# Antibody mutations against an Rha family transcriptional regulator

Target, an Rha family transcriptional regulator from Alcaligenaceae (possibly one domain): MHDSKLIDALGGTVEVAELCELTTGAVSQWRINGIPKGWKRFFRSHRPDVYQAWEGSMLPSQTMGPPAAGRNHA

Starting antibody, numbered sequentially along each chain: VH: QVQLKESGPGLVQPSQTLSLTCTVSGFSLTKHSVNWVRQATGRGLEWMGGVMRKGVEVYNSALKSRLTITRDTSKSQVFLKMHSLQSEDTATYYCARLPPRGQDRKTGNYAWGQGTTVTVSS VL: DIQMTQSPASLSASLGETVTIECRASEDIDDDLAWYQQKPGKSPQLLIYNADNLHTGVPSRFSGSGSGTQYSLKINSLQSEDVASYFCQHYFALPYTFGGGTKLELK

A model of the two together, with the target as the first chain:
């Protein structure tokens, strides 16, 4: 699930759960079912650098250069 | 249990800065978000902003240019500072522990303070 | 911003009746919806969160339902202490917004 990679980029299940005031179980379910749209909007606003890098890594035609650019930044 | 209490001046003049304090007990600011909500007489409730458990500040964009929310976790206090008051800012101001975004099966202890009335008189 | 439209604005009912208050969101809020009770001169008190979860200590005659953009608060067997204003609020995305309220009175 591509949303699982965003959770990792934000610092992983425990860190995201702490930020969101949710259980780690709830955030683990996001890896399976997707991040709720309201939380995605928050992450885009709160961590735009992380969100944009993740968003760019998902689209096959989006990079003009080597694919490594969006991977090891957080 | 979970309690929140607002304090600050009741009467301010236009163009002045409002400073309010929310003192919390029964929970830690490092574990729970606190929000500010206001209610004008005869008008609805308006979410102003808040501070999340990690210290992330969030603001209603309509107020962001003149609003600052901060906290002191060691004193269990959350602060609201709002510049350039207008008569439209006359309201009861609440701090509250509101439900978090997203589904969660855990029961929560969510509560509002009793409110503090602020009158902006011209 | 997500707008919350609440109806009716006021409501009169007799003791023992069942009443329903409606709340419509301008977009899907994924059950991130709370209901509050506010008695005259008091602060709001949480009744329901996540659309249908009863907050601790709230009588079971209160119930919430709905999904997507349409939500309801139901009060079975109305009691005199239920005279209050009721507000819905979403917390799906920032800013959080509230419905305009429903004032409930006894006949």
């Amino acid at each position: 699930m591509h949303d699982s990679k965003l959770i990792d980029a934000l610092g992983g299940t425990v860190e995201v759960a702490e930020l969101c005031e949710l259980t780690t179980g709830a955030v683990s379910q996001w890896r399976i079912n997707g991040i709720p749209k309201g939380w995605k909007r928050f992450f885009r606003s709160h961590r735009p650098d992380v969100y944009q890098a993740w968003e760019g890594s998902m689209l096959p035609s989006q990079t003009m250069g080597p694919p490594a650019a969006g991977r090891n930044h957080a | 249990q979970v309690q929140l209490k607002e304090s600050g001046p009741g009467l301010v003049q236009p163009s002045q800065t409002l400073s309010l304090t929310c003192t919390v007990s029964g929970f830690s600011l490092t574990k729970h978000s606190v929000n500010w909500v206001r209610q004008a007489t005869g008008r609805g409730l308006e979410w102003m902003g808040g501070v999340m458990r990690k210290g992330v500040e969030v603001y209603n964009s309509a107020l962001k240019s003149r609003l600052t929310i901060t906290r002191d976790t060691s004193k269990s206090q959350v602060f609201l500072k709002m510049h350039s008051l207008q008569s439209e800012d006359t309201a009861t101001y609440y701090c509250a522990r509101l439900p978090p975004r997203g589904q969660d099966r855990k029961t929560g202890n969510y509560a509002w303070g009793q409110g503090t009335t602020v009158t902006v008189s011209s | 911003d997500i707008q919350m439209t609440q109806s009716p604005a006021s409501l009169s009912a007799s003791l023992g009746e069942t009443v329903t208050i409606e709340c419509r969101a301008s977009e899907d809020i994924d059950d991130d919806l709370a209901w509050y009770q506010q008695k005259p001169g008091k602060s709001p008190q949480l009744l329901i969160y996540n659309a249908d979860n009863l907050h601790t200590g709230v009588p079971s005659r209160f119930s919430g339902s709905g999904s997507g953009t349409q939500y309801s608060l139901k009060i079975n067997s109305l009691q005199s202490e239920d005279v209050a204003s009721y507000f819905c609020q979403h917390y799906f995305a920032l800013p959080y917004t509230f419905g305009g309220g429903t004032k409930l009175e006894l006949k």

All structures and binding outcomes here are computed predictions, not measurements.

## Candidate 1

Does heavy Arg53 to Tyr, in CDR-H2, improve affinity?

Result: No, predicted affinity drops. Arg53 forms a salt bridge and a backbone hydrogen bond with target Glu18. Tyr yields no reliable pose; its bulky, uncharged ring may suit this acidic patch poorly.

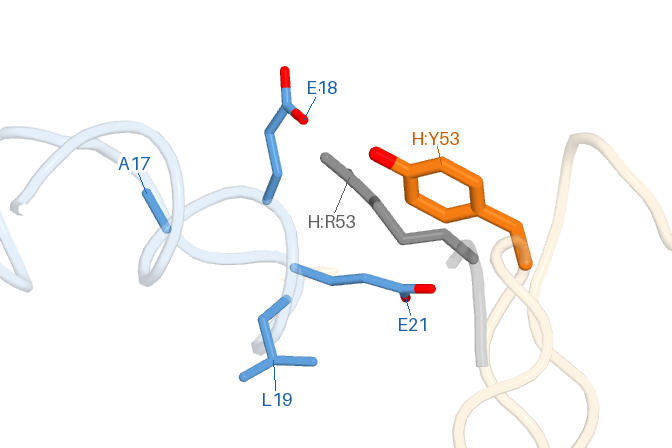
Heavy Arg53 to Tyr near target Glu18 and Glu21, with the old side chain gray, the new one orange and the target blue. These views use one predicted model apiece and draw its polar contacts as dashes; a bond that most other predictions lack is treated as absent in the text.

## Candidate 2

What is heavy Asp104 to His, in CDR-H3, likely to do to binding?

Result: Likely nothing. Asp104 grazes target Leu22 and Thr23. His rests against Leu22, but heavy Lys54 loses its packing on target Glu18, perhaps cancelling the gain.

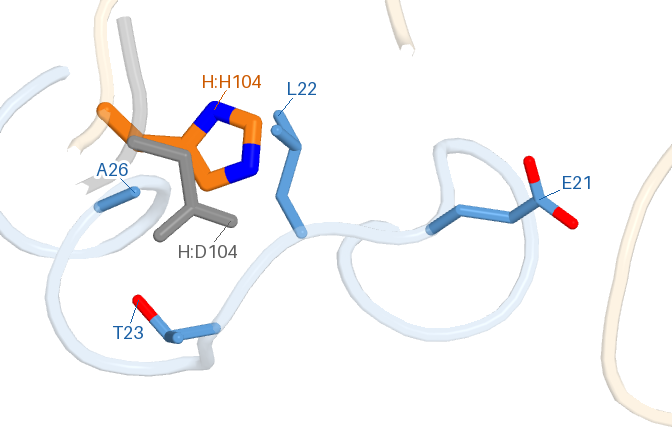
Heavy Asp104 to His near target Leu22 and Thr23.

## Candidate 3

Does heavy Arg101 to Gln, in CDR-H3, make a better or a worse binder?

Result: A better one, as predicted, and it becomes the incumbent. Arg101 lies against target Trp39 and Phe42; Gln keeps only Trp39. The contacts do not explain the gain, though shedding positive charge near target Lys37 and Arg41 might help.

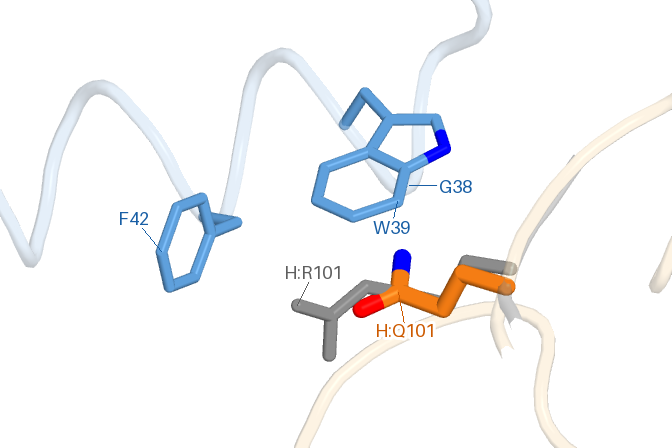
Heavy Arg101 to Gln near target Trp39 and Phe42.

## Candidate 4

Is a candidate with heavy Lys54 to Tyr (CDR-H2) and light Leu94 to Ile (CDR-L3) worse than the incumbent?

Result: Yes, it is predicted to be far worse. Lys54 packs against target Glu18 and Leu19 and pairs with Glu18's charge, while Leu94 skims target Phe42. No dependable pose emerges. Losing the salt bridge may matter, but neither mutation is tested alone.

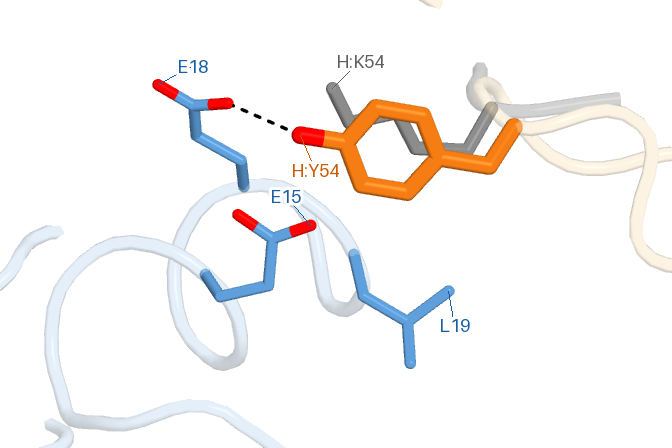
Heavy Lys54 to Tyr near target Glu15, Glu18 and Leu19.

## Candidate 5

Is there any binding benefit from light Ala93 to Gln, in CDR-L3?

Result: Neither benefit nor harm is predicted. Ala93 hardly reaches the target, whereas Gln packs against Pro36 and Gly38 and hydrogen-bonds to the Lys37 and Gly38 backbone. The pose shifts, however, and heavy His32 and Ser33 lose bonds to target Glu21, plausibly offsetting this.

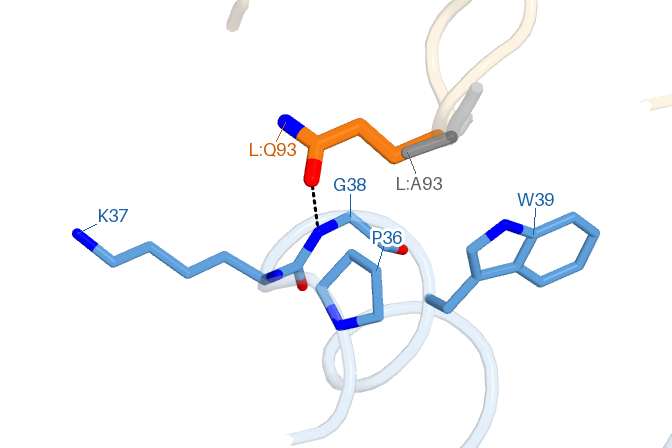
Light Ala93 to Gln near target Pro36, Lys37 and Gly38.

## Candidate 6

Is affinity likely to rise or fall with heavy Ser33 to Arg (CDR-H1), heavy Lys54 to Val and light Glu27 to Val (CDR-L1)?

Result: Likely to fall sharply. In the incumbent, Ser33 makes a backbone hydrogen bond with target Glu21, and Lys54 and Glu27 form salt bridges with target Glu18 and Arg41. Valine can supply neither bridge, and the pose becomes uncertain. The blame cannot be apportioned.

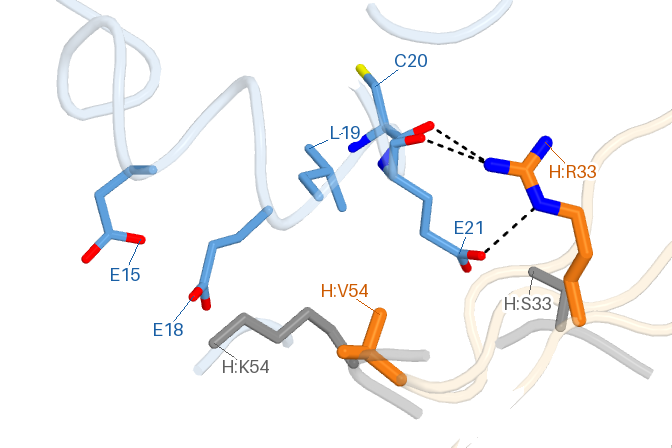
Heavy Lys54 to Val and Ser33 to Arg near target Glu18, Leu19 and Glu21.

## Candidate 7

Do heavy Ser33 to Ala, heavy Asp104 to Asn and light Glu27 to Ser improve affinity?

Result: No, predicted affinity drops steeply. These positions contact target Glu21, Ala26 and Arg41, respectively, and the candidate finds no trustworthy pose. Losing Ser33's hydroxyl or either negative charge could contribute.

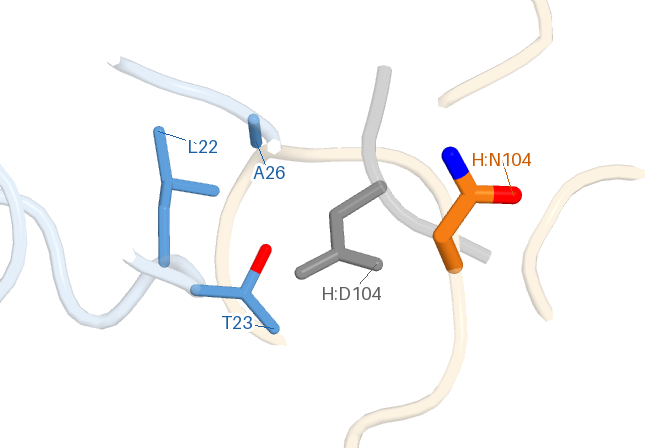
Heavy Asp104 to Asn near target Leu22, Thr23 and Ala26.

## Candidate 8

What are heavy Arg53 to Ser, heavy Pro100 to Arg (CDR-H3) and light Ala93 to Asp likely to do to binding?

Result: Likely enhance it, and this candidate becomes the incumbent. In a shifted pose, Ser53 trades Arg's packing on target Glu18 and Glu21 for a backbone hydrogen bond with Glu21. Where Pro100 has no lasting contact, Arg forms a salt bridge with Glu21 and bonds to its backbone. Asp93 meets target Pro36 and bonds to the Gly38 and Trp39 backbone, whose amides should suit a carboxylate. This candidate alone cannot divide the credit.

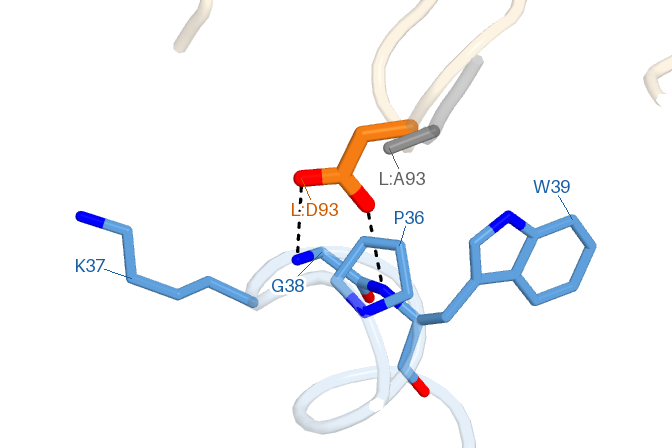
Light Ala93 to Asp near target Pro36, Gly38 and Trp39.

## Candidate 9

Do heavy Met52 to Ile (CDR-H2), heavy Gly102 to Tyr (CDR-H3) and light Tyr96 to Asn (CDR-L3) make a better or a worse binder?

Result: A much worse one, by prediction. Met52 nestles against target Leu19, Cys20 and Phe42; branched Ile reaches only Glu21. Tyr102, like Gly, just brushes target Thr23, and Asn96 loses a faint contact with target Trp39. Lost hydrophobic packing is a plausible but unisolated cause.

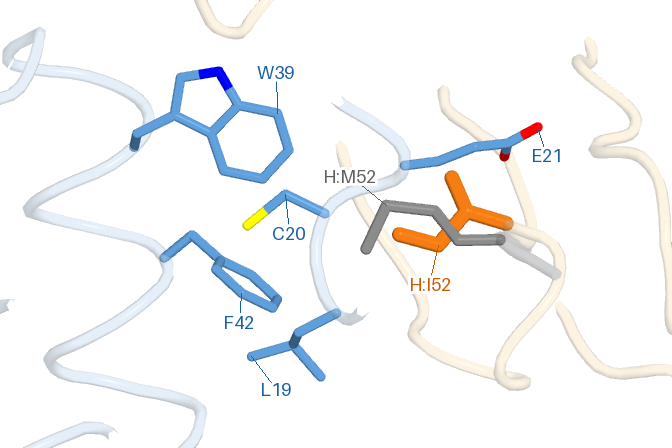
Heavy Met52 to Ile near target Leu19, Cys20, Glu21 and Phe42.

## Candidate 10

Is the heavy Arg100 to Pro candidate worse at binding than the incumbent?

Result: Yes, far worse in the prediction. Pro only grazes target Cys20 and Glu21, giving up Arg's salt bridge and backbone bond, and the pose moves. This reversal isolates Arg100 as important to the incumbent, probably through its hold on Glu21.

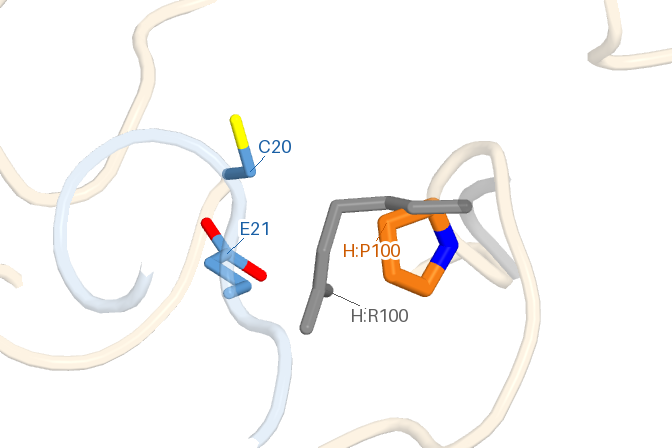
Heavy Arg100 to Pro near target Cys20 and Glu21.

## Candidate 11

Does heavy Met52 to Tyr bring any binding benefit?

Result: None; it is a predicted liability. Tyr keeps target Phe42 but loses Leu19 and Cys20. As the pose shifts, heavy Val56 and Val58 also lose packing. Slender, flexible Met seems to fit here better than a rigid ring.

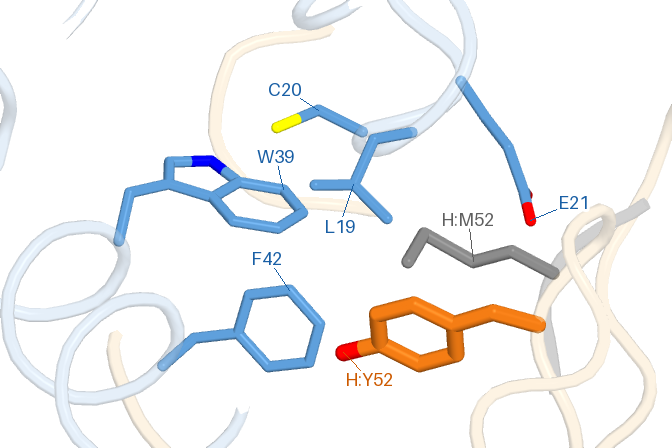
Heavy Met52 to Tyr near target Leu19, Cys20 and Phe42.

## Candidate 12

Is a candidate with heavy Val56 to Pro (CDR-H2), heavy Arg100 to Lys and light Leu94 to Phe likely to gain or lose affinity?

Result: Likely to lose a great deal. Pro56 keeps target Phe42 and His46 but loses Leu19. Lys100 preserves the salt bridge to target Glu21 without the backbone bond. Phe94 gives up target Trp39 and gains a backbone bond with Arg41. Keeping the charge at heavy 100 does not rescue this combination.

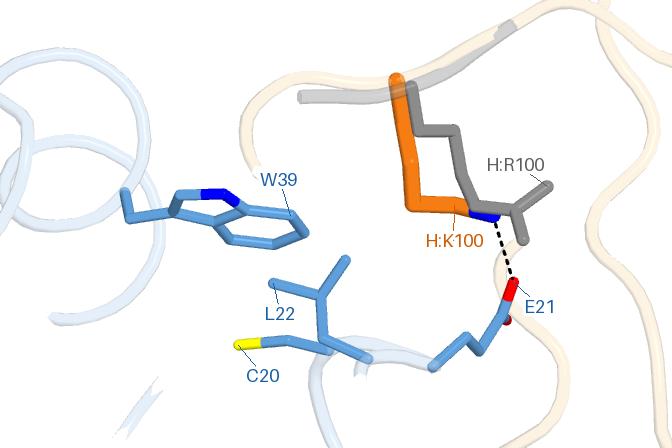
Heavy Arg100 to Lys near target Glu21 and Leu22.

## Candidate 13

Do heavy Ser33 to Arg, heavy Met52 to Tyr and light Leu94 to Met improve affinity?

Result: No, predicted affinity falls greatly. Arg33 replaces Ser's side-chain hydrogen bond to target Glu21 with a salt bridge. But the pose shifts, Tyr52 leaves target Leu19, Cys20 and Phe42, and Met94 leaves Gly38 and Trp39. The added bridge apparently cannot repay the lost packing.

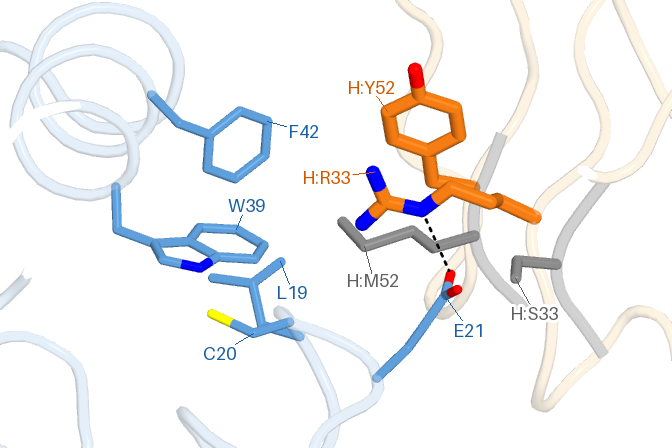
Heavy Met52 to Tyr and Ser33 to Arg near target Leu19, Glu21 and Phe42.

## Candidate 14

What are heavy Gln103 to Arg and Gly108 to Glu, both in CDR-H3, likely to do to binding?

Result: Likely enhance it, making this the incumbent. Gln103 brushes target Thr23, but neither new residue holds a steady contact. Nearby, heavy Asp104 gains a hydrogen bond to Thr23, and heavy Arg105 one to the target's Glu21 backbone. The pair may act indirectly by reshaping the loop.

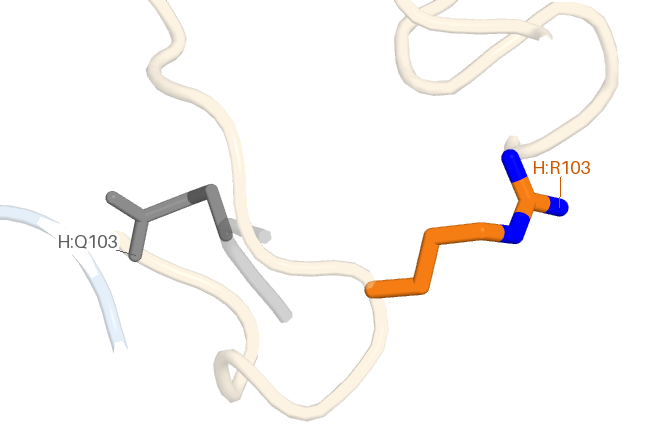
Heavy Gln103 to Arg, with no target residue near enough to draw.

## Candidate 15

Do heavy Arg105 to Tyr (CDR-H3) and light Asp93 to Phe make a better or a worse binder?

Result: A far worse predicted binder. Tyr105 stays against target Thr23 but loses the bond to Glu21's backbone. Phe93 covers target Pro36 through Trp39 without Asp's backbone hydrogen bonds. Packing seems a poor substitute for these polar contacts, though the mutations are not separated.

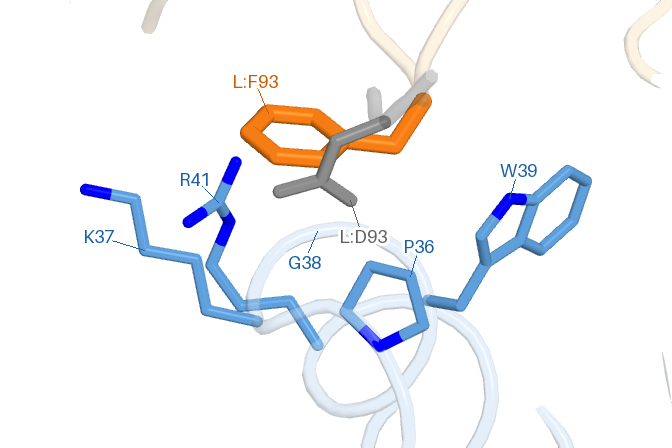
Light Asp93 to Phe near target Pro36 through Trp39.

## Candidate 16

Is a candidate with heavy Ser33 to Asn and Ser53 to Glu worse than the incumbent?

Result: Yes, its predicted binding is much worse. Both serines hydrogen-bond with target Glu21, and their replacements give no credible pose. Glu53 may be repelled by target Glu18 and Glu21, or Asn33 may crowd the site.

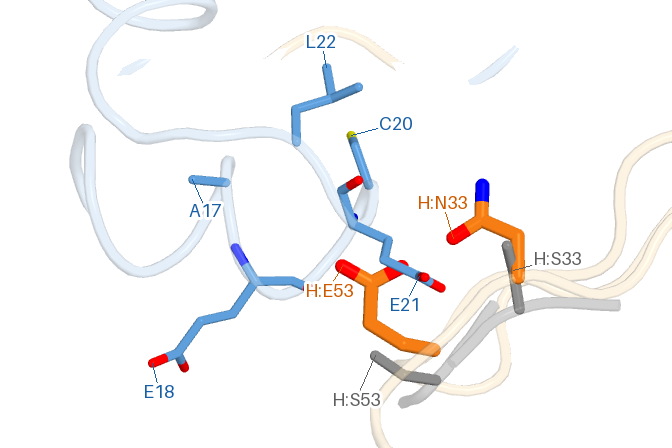
Heavy Ser53 to Glu and Ser33 to Asn near target Glu18 and Glu21.

## Candidate 17

Is there any binding benefit from heavy Asp104 to Leu?

Result: None; it is predicted to hurt. Asp104 hydrogen-bonds to target Thr23, while nonpolar Leu makes no stable contact, and heavy Arg105 loses target Glu21 and Thr23. Since His is tolerated in the starting design, polarity may matter more here than charge.

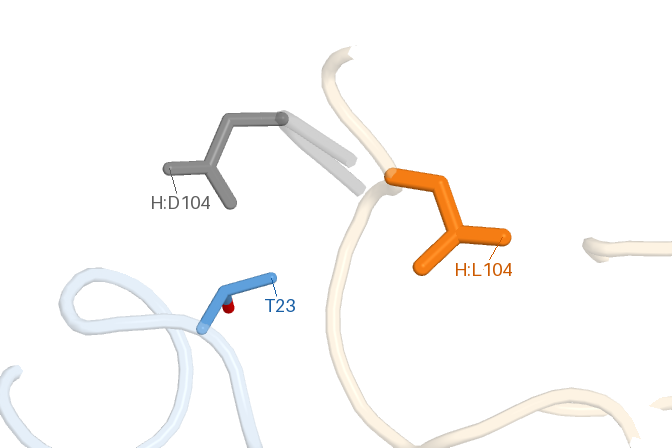
Heavy Asp104 to Leu near target Thr23.

## What this target wants

Candidate 14 is the best overall, predicted to bind far better than the start, with a confidently modelled interface. It carries heavy Arg53 to Ser, Pro100 to Arg, Arg101 to Gln, Gln103 to Arg and Gly108 to Glu, plus light Ala93 to Asp.

Final sequence: VH: QVQLKESGPGLVQPSQTLSLTCTVSGFSLTKHSVNWVRQATGRGLEWMGGVMSKGVEVYNSALKSRLTITRDTSKSQVFLKMHSLQSEDTATYYCARLPRQGRDRKTENYAWGQGTTVTVSS VL: DIQMTQSPASLSASLGETVTIECRASEDIDDDLAWYQQKPGKSPQLLIYNADNLHTGVPSRFSGSGSGTQYSLKINSLQSEDVASYFCQHYFDLPYTFGGGTKLELK

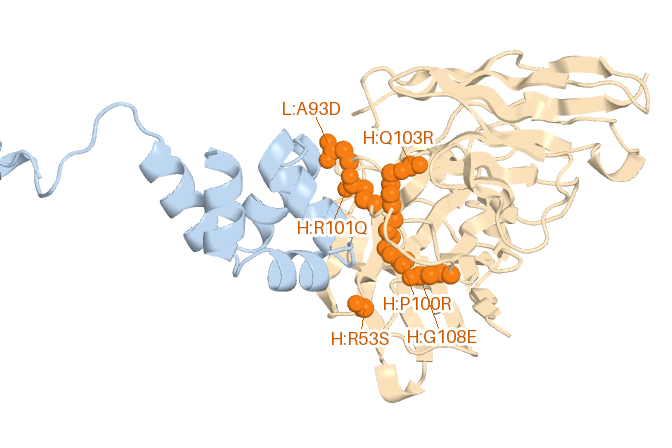
The final complex, with the target pale blue, the antibody pale orange and mutated side chains as orange spheres.

The predictions favor surrounding target Glu21 with hydrogen-bonding partners: arginine at heavy 100, supported by Arg105 and small serines at heavy 33 and 53. Target Thr23 suits a polar residue at heavy 104, and neutral Gln is preferred over Arg at heavy 101.

Along target Leu19, Cys20, Phe42 and His46, they favor flexible heavy Met52 and compact Val56 and Val58, flanked by heavy Lys54 on target Glu18 and framework Lys64 on target Ser45. At target Pro36 through Trp39, they favor light Asp93 bonding to the backbone, with Phe92 and Leu94 packing alongside.

They argue against Tyr at heavy 52 or 53, Pro at heavy 100 and Leu at heavy 104. Replacing heavy Ser33 or Lys54, or putting Glu at heavy 53 or Phe at light 93, also looks risky, though that evidence comes only from combined mutations.